Biochemist: The target is an Imm41 family immunity protein from Paraburkholderia tropica: MTENMNPRVVIEQNCSWCEAFSETSFVSILHEDGLWQREQYWLLEWAVCNLISNAVEHADVCAPIFQIFSRTIGLICSHLDSNDLFEIKNLERDDVYAFRDRIQIVFEGFFLKRLPKNALFDELNPLLPKDGS

The starting design is a 92-residue minibinder: MDRFERLREALREILGDRYGEFMEQFGHHLPIDADYIEYKARKLGKKLTDDETDDLIVKLFAAVSEEQKKGNISYDDFRKLLREVVEEAAKQ

Structure prediction before any mutation:
Amino acid sequence: MTENMNPRVVIEQNCSWCEAFSETSFVSILHEDGLWQREQYWLLEWAVCNLISNAVEHADVCAPIFQIFSRTIGLICSHLDSNDLFEIKNLERDDVYAFRDRIQIVFEGFFLKRLPKNALFDELNPLLPKDGS
Amino acid sequence: MDRFERLREALREILGDRYGEFMEQFGHHLPIDADYIEYKARKLGKKLTDDETDDLIVKLFAAVSEEQKKGNISYDDFRKLLREVVEEAAKQ
Repeated sequence: MTENMNPRVVIEQNCSWCEAFSETSFVSILHEDGLWQREQYWLLEWAVCNLISNAVEHADVCAPIFQIFSRTIGLICSHLDSNDLFEIKNLERDDVYAFRDRIQIVFEGFFLKRLPKNALFDELNPLLPKDGS
Repeated sequence: MDRFERLREALREILGDRYGEFMEQFGHHLPIDADYIEYKARKLGKKLTDDETDDLIVKLFAAVSEEQKKGNISYDDFRKLLREVVEEAAKQ
């Protein structure tokens, strides 16, 4: 269902530095509404993973990818900070920690040219091929 | 002085003793909120300068301060006030 999406466009839609920035993106909905929309997260992760094998050719998305990682981790930190009023309304605490660890693995993989293995995660991204397929 | 240092000084002036608390509760994301304010204004047909965006942030925090006098204000209330401030500015 994402076969029509360009991974670069998905990255740009999640980055507030980009003209394509969209209020319906994962980052926007998380920041504005405090909702971790799994479908939009899977799309973002799919985009990152598709760009990993061609990271050298995608130098112009390095800064946007970093911003998305930094802002998402920052919002998770805000959720976990008792002094900050931001709250991720639709995740249990264990899910928050699981996604924090997941995002670190996936986004570091972009810069390391390392595709993550599904075996590392409790939830499978339905937009990605299964391990060994 | 860089832009966000000037913005924080302006916020310190209007919030006084409450500055620290407001920054802990709402202020961790000022650069993101500045970007979002510019984005929302542009979608409504208004291009804001950095100074205009920062003036709206000051207005936002002044409104938040006034609302908090009536009782505790949630993050959702803060985001609603942000949208209202931007929408009003876009009408001018």

Where does it sit?

Structural biologist: Across target helices bearing His31, Glu32 and Arg71, and loops bearing Ser16, Phe21 and Leu85. All structures and outcomes here come from comparing computed models, not from measurement.

Biochemist: Binder Asp33 hydrogen-bonds to target His31, and binder Tyr36 rests against target Glu32. Would Asp33His + Tyr36Phe mature affinity?

Structural biologist: Yes, predicted affinity improves, making this the current lead. Phe36 nestles among target Phe21, Ser28, His31 and Glu32, while His33 only grazes target His31. Better ring packing or less negative charge near an acidic patch could explain it.

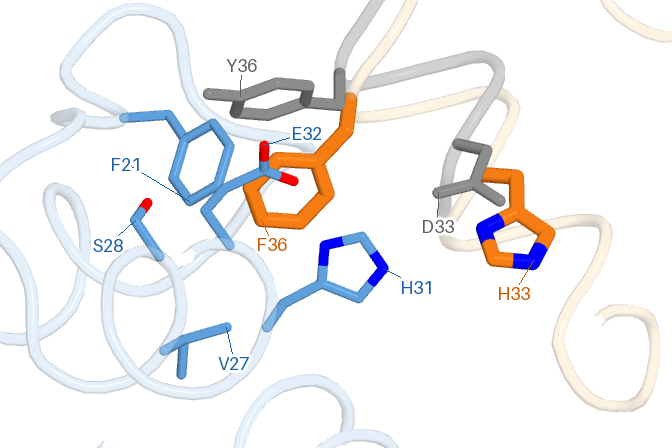
Tyr36Phe + Asp33His, with old side chains gray, new ones orange, and target residues including Phe21, His31 and Glu32 blue. Dashes in these pictures mark polar contacts in a single prediction; the description keeps to bonds found in a majority of the models.

Biochemist: Binder Phe36 has those four partners, and Ile73 brushes target Leu85. Does Phe36Tyr + Ile73Val make the binder stickier?

Structural biologist: No, it is modelled as about equally sticky, so the lead stays. Tyr36 keeps all but target Ser28, and Val73 remains peripheral. The hydroxyl seems to matter little here.

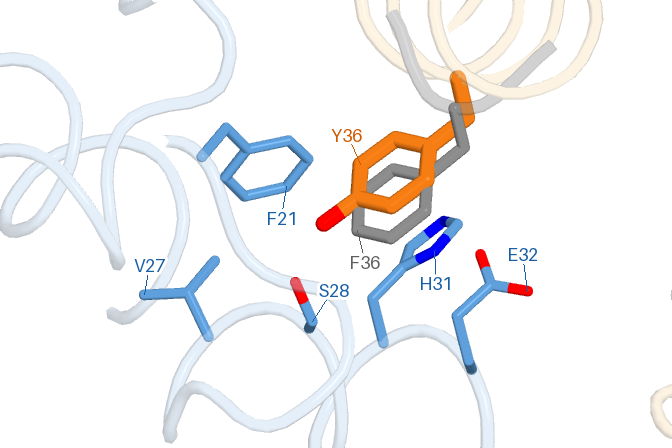
Phe36Tyr beside target Phe21, Ser28, His31 and Glu32.

Biochemist: Binder Asp35 hydrogen-bonds to target Ser16 and forms a salt bridge with target Arg71. What does Asp35Ile + Phe36Gln do to the interaction?

Structural biologist: It loosens the predicted interaction greatly. Ile35 merely touches target Ser16, and Gln36 keeps only target His31. Losing a charge pair and ring packing together is the likely cost.

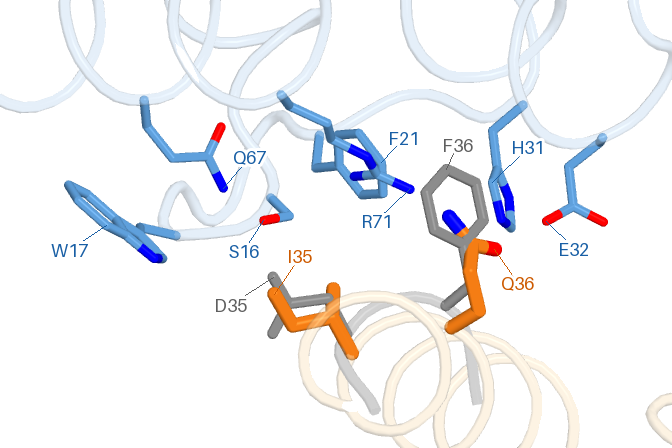
Asp35Ile + Phe36Gln near target Ser16, Phe21, His31 and Arg71.

Biochemist: Binder Ala10 has no stable contact, while Ile32 lies against target His31 and Arg71. What does Ala10Arg + Ile32Ser do to affinity?

Structural biologist: It raises predicted affinity, and both substitutions carry forward. Ser32 hydrogen-bonds to target His31 and still touches target Arg71, although binder His29 loses target Gly74 and Ser78. Arg10 finds no partner, so the new hydrogen bond is the likelier contributor.

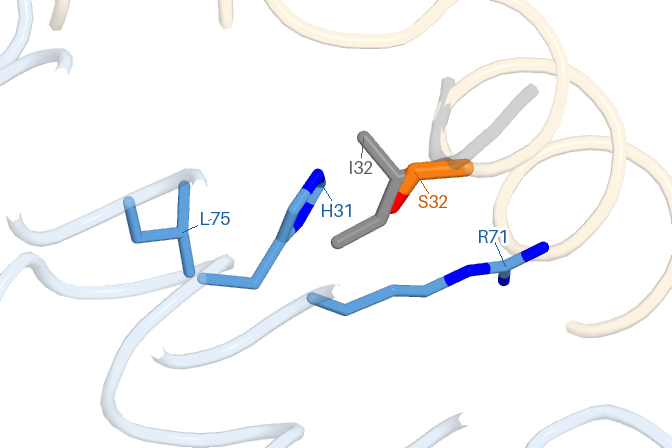
Ile32Ser beside target His31, Arg71 and Leu75.

Biochemist: Binder Tyr75 leans on target Leu85 and Phe86, and Arg79 hydrogen-bonds to the target backbone at His31 and Glu32. Would Phe36Ser + Tyr75Glu + Arg79Met count as affinity-maturing?

Structural biologist: No, predicted affinity erodes sharply, and the binder cannot be placed reliably. Removing two rings and those backbone bonds probably strips away too much.

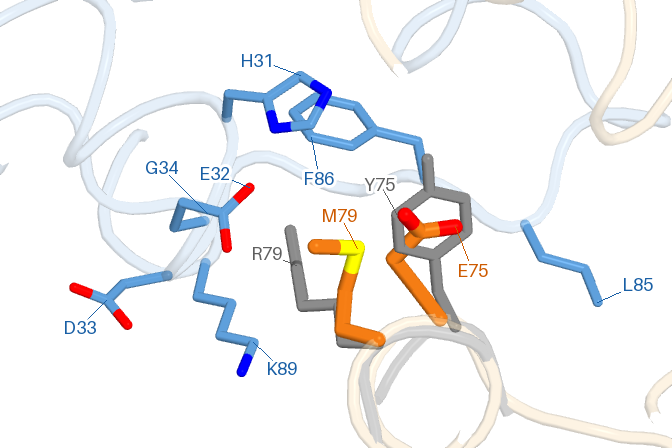
Arg79Met + Tyr75Glu, overlaid on the earlier pose, near target His31, Glu32, Leu85 and Phe86.

Biochemist: Binder Glu24 touches target Asn83, His33 grazes target His31, and Asp76 pairs with target Lys89. Is Glu24Asp + His33Tyr + Asp76Asn stickier?

Structural biologist: No, it is predicted to be less sticky. Tyr33 settles against target His31, but Asp24 hardly reaches the target, and Asn76 trades the salt bridge for a hydrogen bond. Binder Ser32 and Arg79 also lose their bonds to target His31, so several losses may add up.

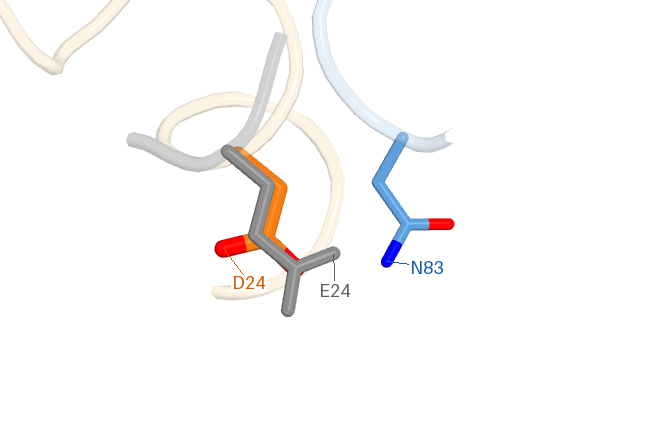
Glu24Asp beside target Asn83.

Biochemist: Binder His28 has no steady partner, while Arg79 holds the target backbone. How does His28Asn + Arg79Met affect the interaction?

Structural biologist: The modelled interaction loosens. Asn28 gains a hydrogen bond to target Asp84, but Met79 only rests on target Glu32. Its side chain cannot donate arginine's hydrogen bonds, which plausibly outweighs new salt bridges elsewhere.

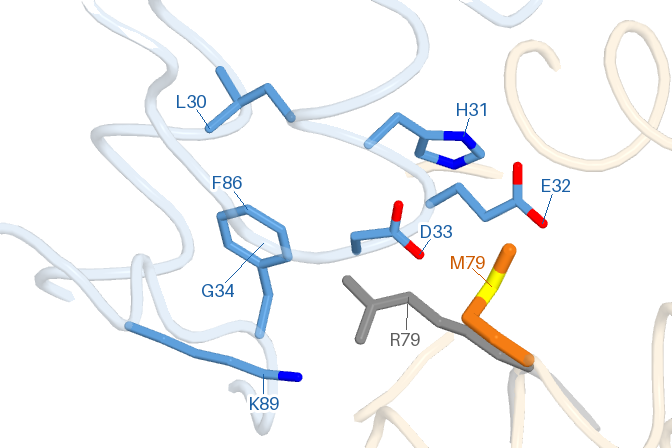
Arg79Met near target His31, Glu32, Asp33 and Lys89.

Biochemist: Near Phe36, binder Tyr39 contacts target Phe21 and bonds to the backbone of target Glu23, a residue that binder Lys43 just reaches. What does Phe36Arg + Tyr39Asn + Lys43Arg do to affinity?

Structural biologist: It lowers computed affinity. Arg36 and Arg43 form salt bridges with target Glu32 and Glu23 respectively, while Asn39 keeps only target Phe21. The charge pairs apparently fail to repay the lost packing and backbone bond.

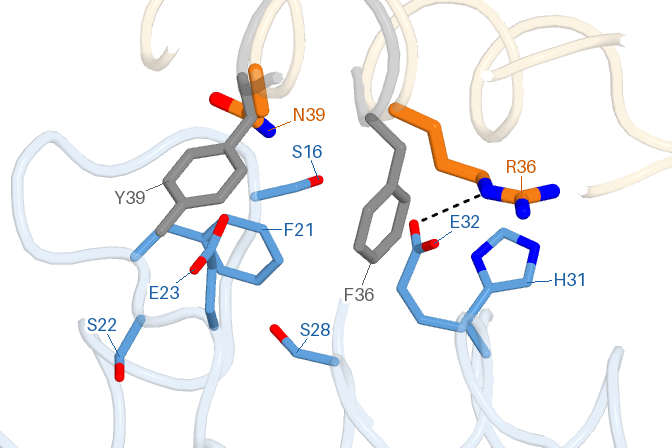
Phe36Arg + Tyr39Asn near target Phe21, Glu23, His31 and Glu32.

Biochemist: Binder Phe36 and Arg79 both engage target His31 and Glu32. Would Phe36Tyr + Arg79Met mature affinity?

Structural biologist: No, it erodes predicted affinity. Tyr36 retains only target His31, and Met79 only target Glu32. Since tyrosine is tolerated in an earlier variant, suspicion falls on the missing arginine.

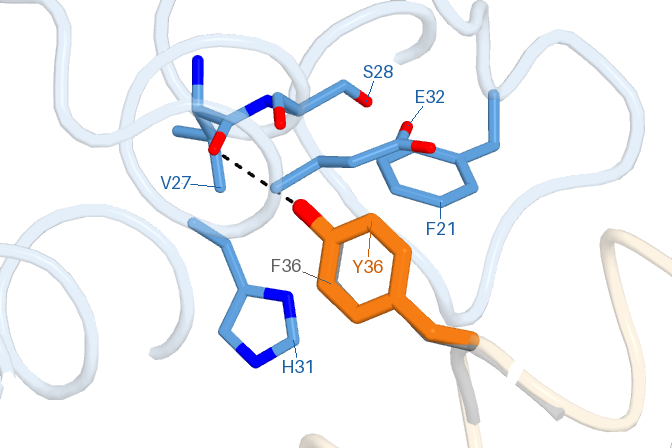
Phe36Tyr with target Phe21, Ser28, His31 and Glu32.

Biochemist: Binder Ser32 bonds to target His31, while Tyr39 and Arg79 bond to the target backbone. Does Ser32Glu + Tyr39Lys + Arg79Tyr make it stickier?

Structural biologist: No, far less sticky by prediction. There is no trustworthy arrangement to read contacts from, but disturbing three hydrogen-bonding positions at once may be responsible.

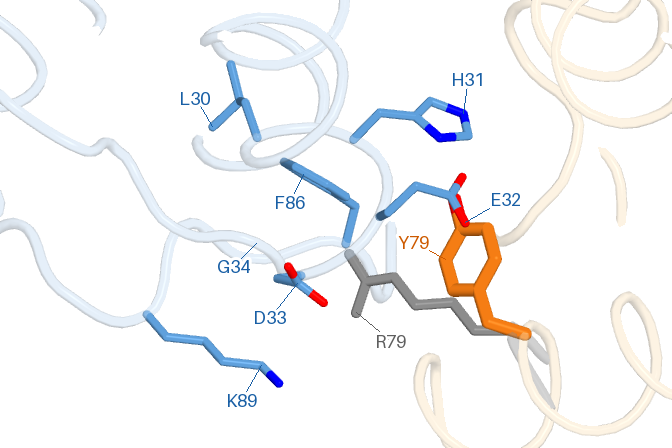
Arg79Tyr, overlaid on the earlier pose, near target His31, Glu32 and Asp33.

Biochemist: Binder Phe22 and His28 lack stable contacts, and His29 touches target Arg71. What does Phe22Leu + His28Asn + His29Ile do to the interaction?

Structural biologist: It tightens the predicted interaction and becomes the current lead. Asn28 hydrogen-bonds to target Asp84, Ile29 meets target Leu75, and Leu22 has no steady partner. Binder His33 replaces Ser32 in bonding to target His31, and Asp35 adds a bond to target Gln67. The loop seems better matched to its polar and hydrophobic neighbours, though no substitution is isolated.

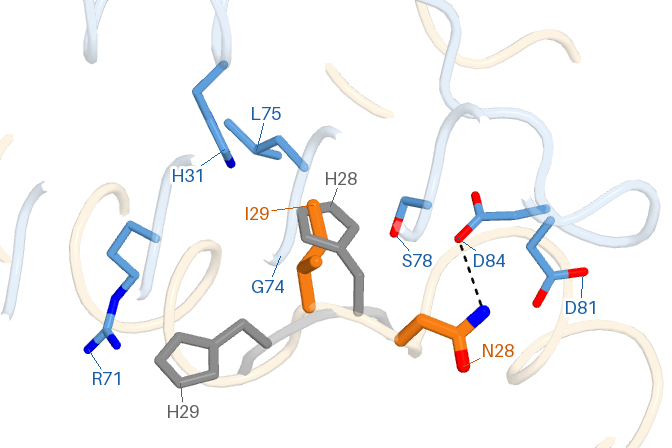
His29Ile + His28Asn near target Arg71, Leu75 and Asp84.

Biochemist: Binder Glu24 touches target Asn83, and Asp35 now engages target Ser16, Gln67 and Arg71. What happens to affinity with Glu24Asp + Asp35Lys?

Structural biologist: Predicted affinity falls steeply. Asp24 still touches target Asn83, but Lys35 loses both hydrogen bonds and the salt bridge. A positive charge near target Arg71 is probably unwelcome.

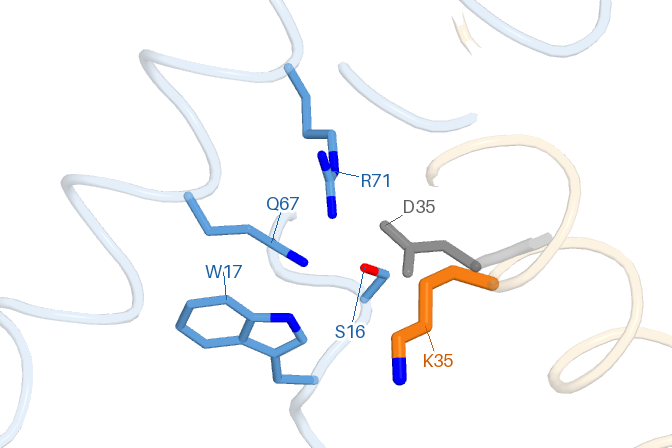
Asp35Lys near target Ser16, Gln67 and Arg71.

Biochemist: Binder Arg10 and Asp50 have no lasting contacts, unlike Glu24 with target Asn83. Is Arg10Ala + Glu24Ala + Asp50Glu affinity-maturing?

Structural biologist: No, computed affinity stays flat, and the lead is unchanged. Ala24 skims target Asn83 and Asp84, and the other two remain unengaged. This suggests that Arg10 and Glu24 contribute little.

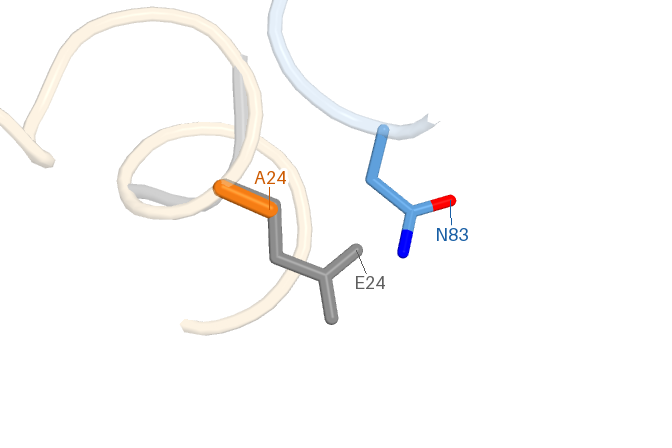
Glu24Ala beside target Asn83.

Biochemist: With binder Glu24 still on target Asn83 and Phe36 among its four partners, does Glu24Asp + Phe36Asn make it stickier?

Structural biologist: No, it is modelled as much less sticky. Asp24 scarcely makes contact. Asn36 touches target His31 and bonds to target Glu32 but loses target Phe21 and Ser28, while binder Ile29 leaves target Leu75. Lost packing at both spots may explain the drop.

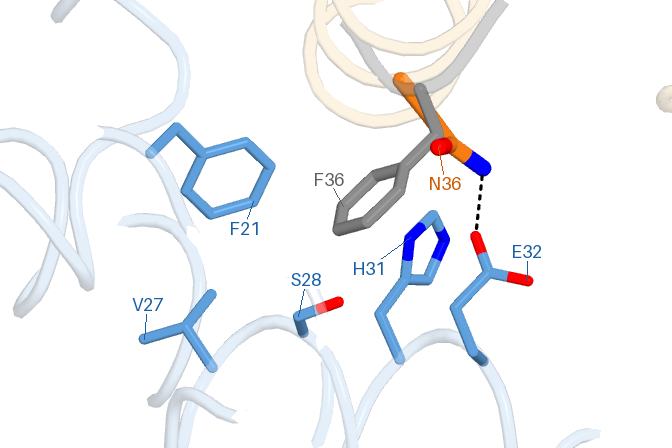
Phe36Asn beside target Phe21, Ser28, His31 and Glu32.

Biochemist: Binder Gln25 and Phe26 lie against target Leu85, Gln25 adding a backbone-to-backbone hydrogen bond, and Asp35 has its polar network. What does Gln25Phe + Phe26Trp + Asp35Glu do to the interaction?

Structural biologist: The predicted interaction loosens greatly, leaving no dependable placement. Larger rings may crowd target Leu85, or the longer acid may fit poorly, but no contacts are available to decide.

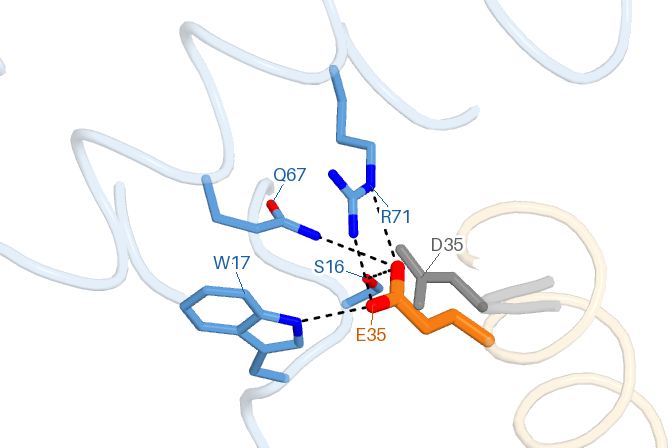
Asp35Glu near target Ser16, Gln67 and Arg71.

Biochemist: Binder Gln25 holds target Leu85, Ser32 now only grazes target His31 and Arg71, and Phe36 sits as before. What does Gln25Asn + Ser32Gln + Phe36Ser do to affinity?

Structural biologist: Nothing meaningful; predicted affinity holds steady, and the lead stays. Asn25 preserves the backbone bond, and Ser36 hydrogen-bonds to target Glu32. Gln32 contacts target His31, Arg71 and Leu75 and bonds to that arginine's backbone, perhaps compensating for the missing ring.

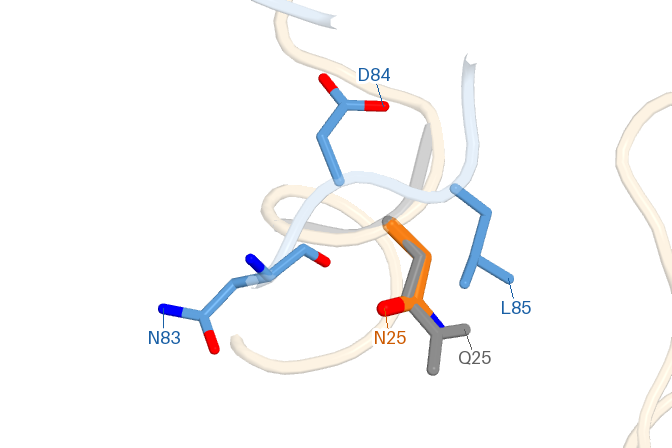
Gln25Asn near target Asn83, Asp84 and Leu85.

Biochemist: Which design comes out best overall?

Structural biologist: The current lead, carrying Ala10Arg + Phe22Leu + His28Asn + His29Ile + Ile32Ser + Asp33His + Tyr36Phe. Its interface is confidently modelled, and it is predicted to bind far better than the start: MDRFERLRERLREILGDRYGELMEQFGNILPSHADFIEYKARKLGKKLTDDETDDLIVKLFAAVSEEQKKGNISYDDFRKLLREVVEEAAKQ

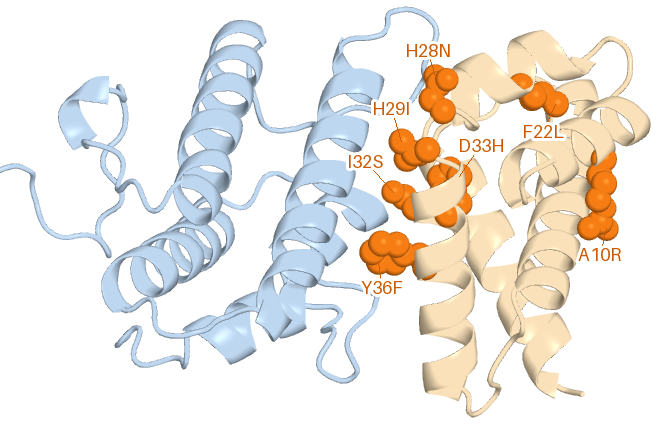
The whole final complex, target pale blue and binder pale orange, with side chains that differ from the start as orange spheres.

Biochemist: So what does this target want from a binder?

Structural biologist: The predictions favor aspartate at binder position 35, facing target Ser16, Gln67 and Arg71, and arginine at 79, bonding to the target backbone at His31 and Glu32. Every variant replacing either fares worse, though always alongside other substitutions. They also favor an aromatic ring at 36, by target Phe21 and His31; a polar replacement breaks even only in the variant where Gln32 adds contacts.

In the binder loop, they favor asparagine at 28 for target Asp84 together with hydrophobic isoleucine at 29 for target Leu75. The lead also has His33 bonding to target His31, Tyr39 on target Phe21, the Phe26 and Tyr75 rings on target Leu85, and Asp76 paired with target Lys89. The models argue against a positive charge at 35, removing several rings at once, and trading packing and backbone hydrogen bonds for extra salt bridges.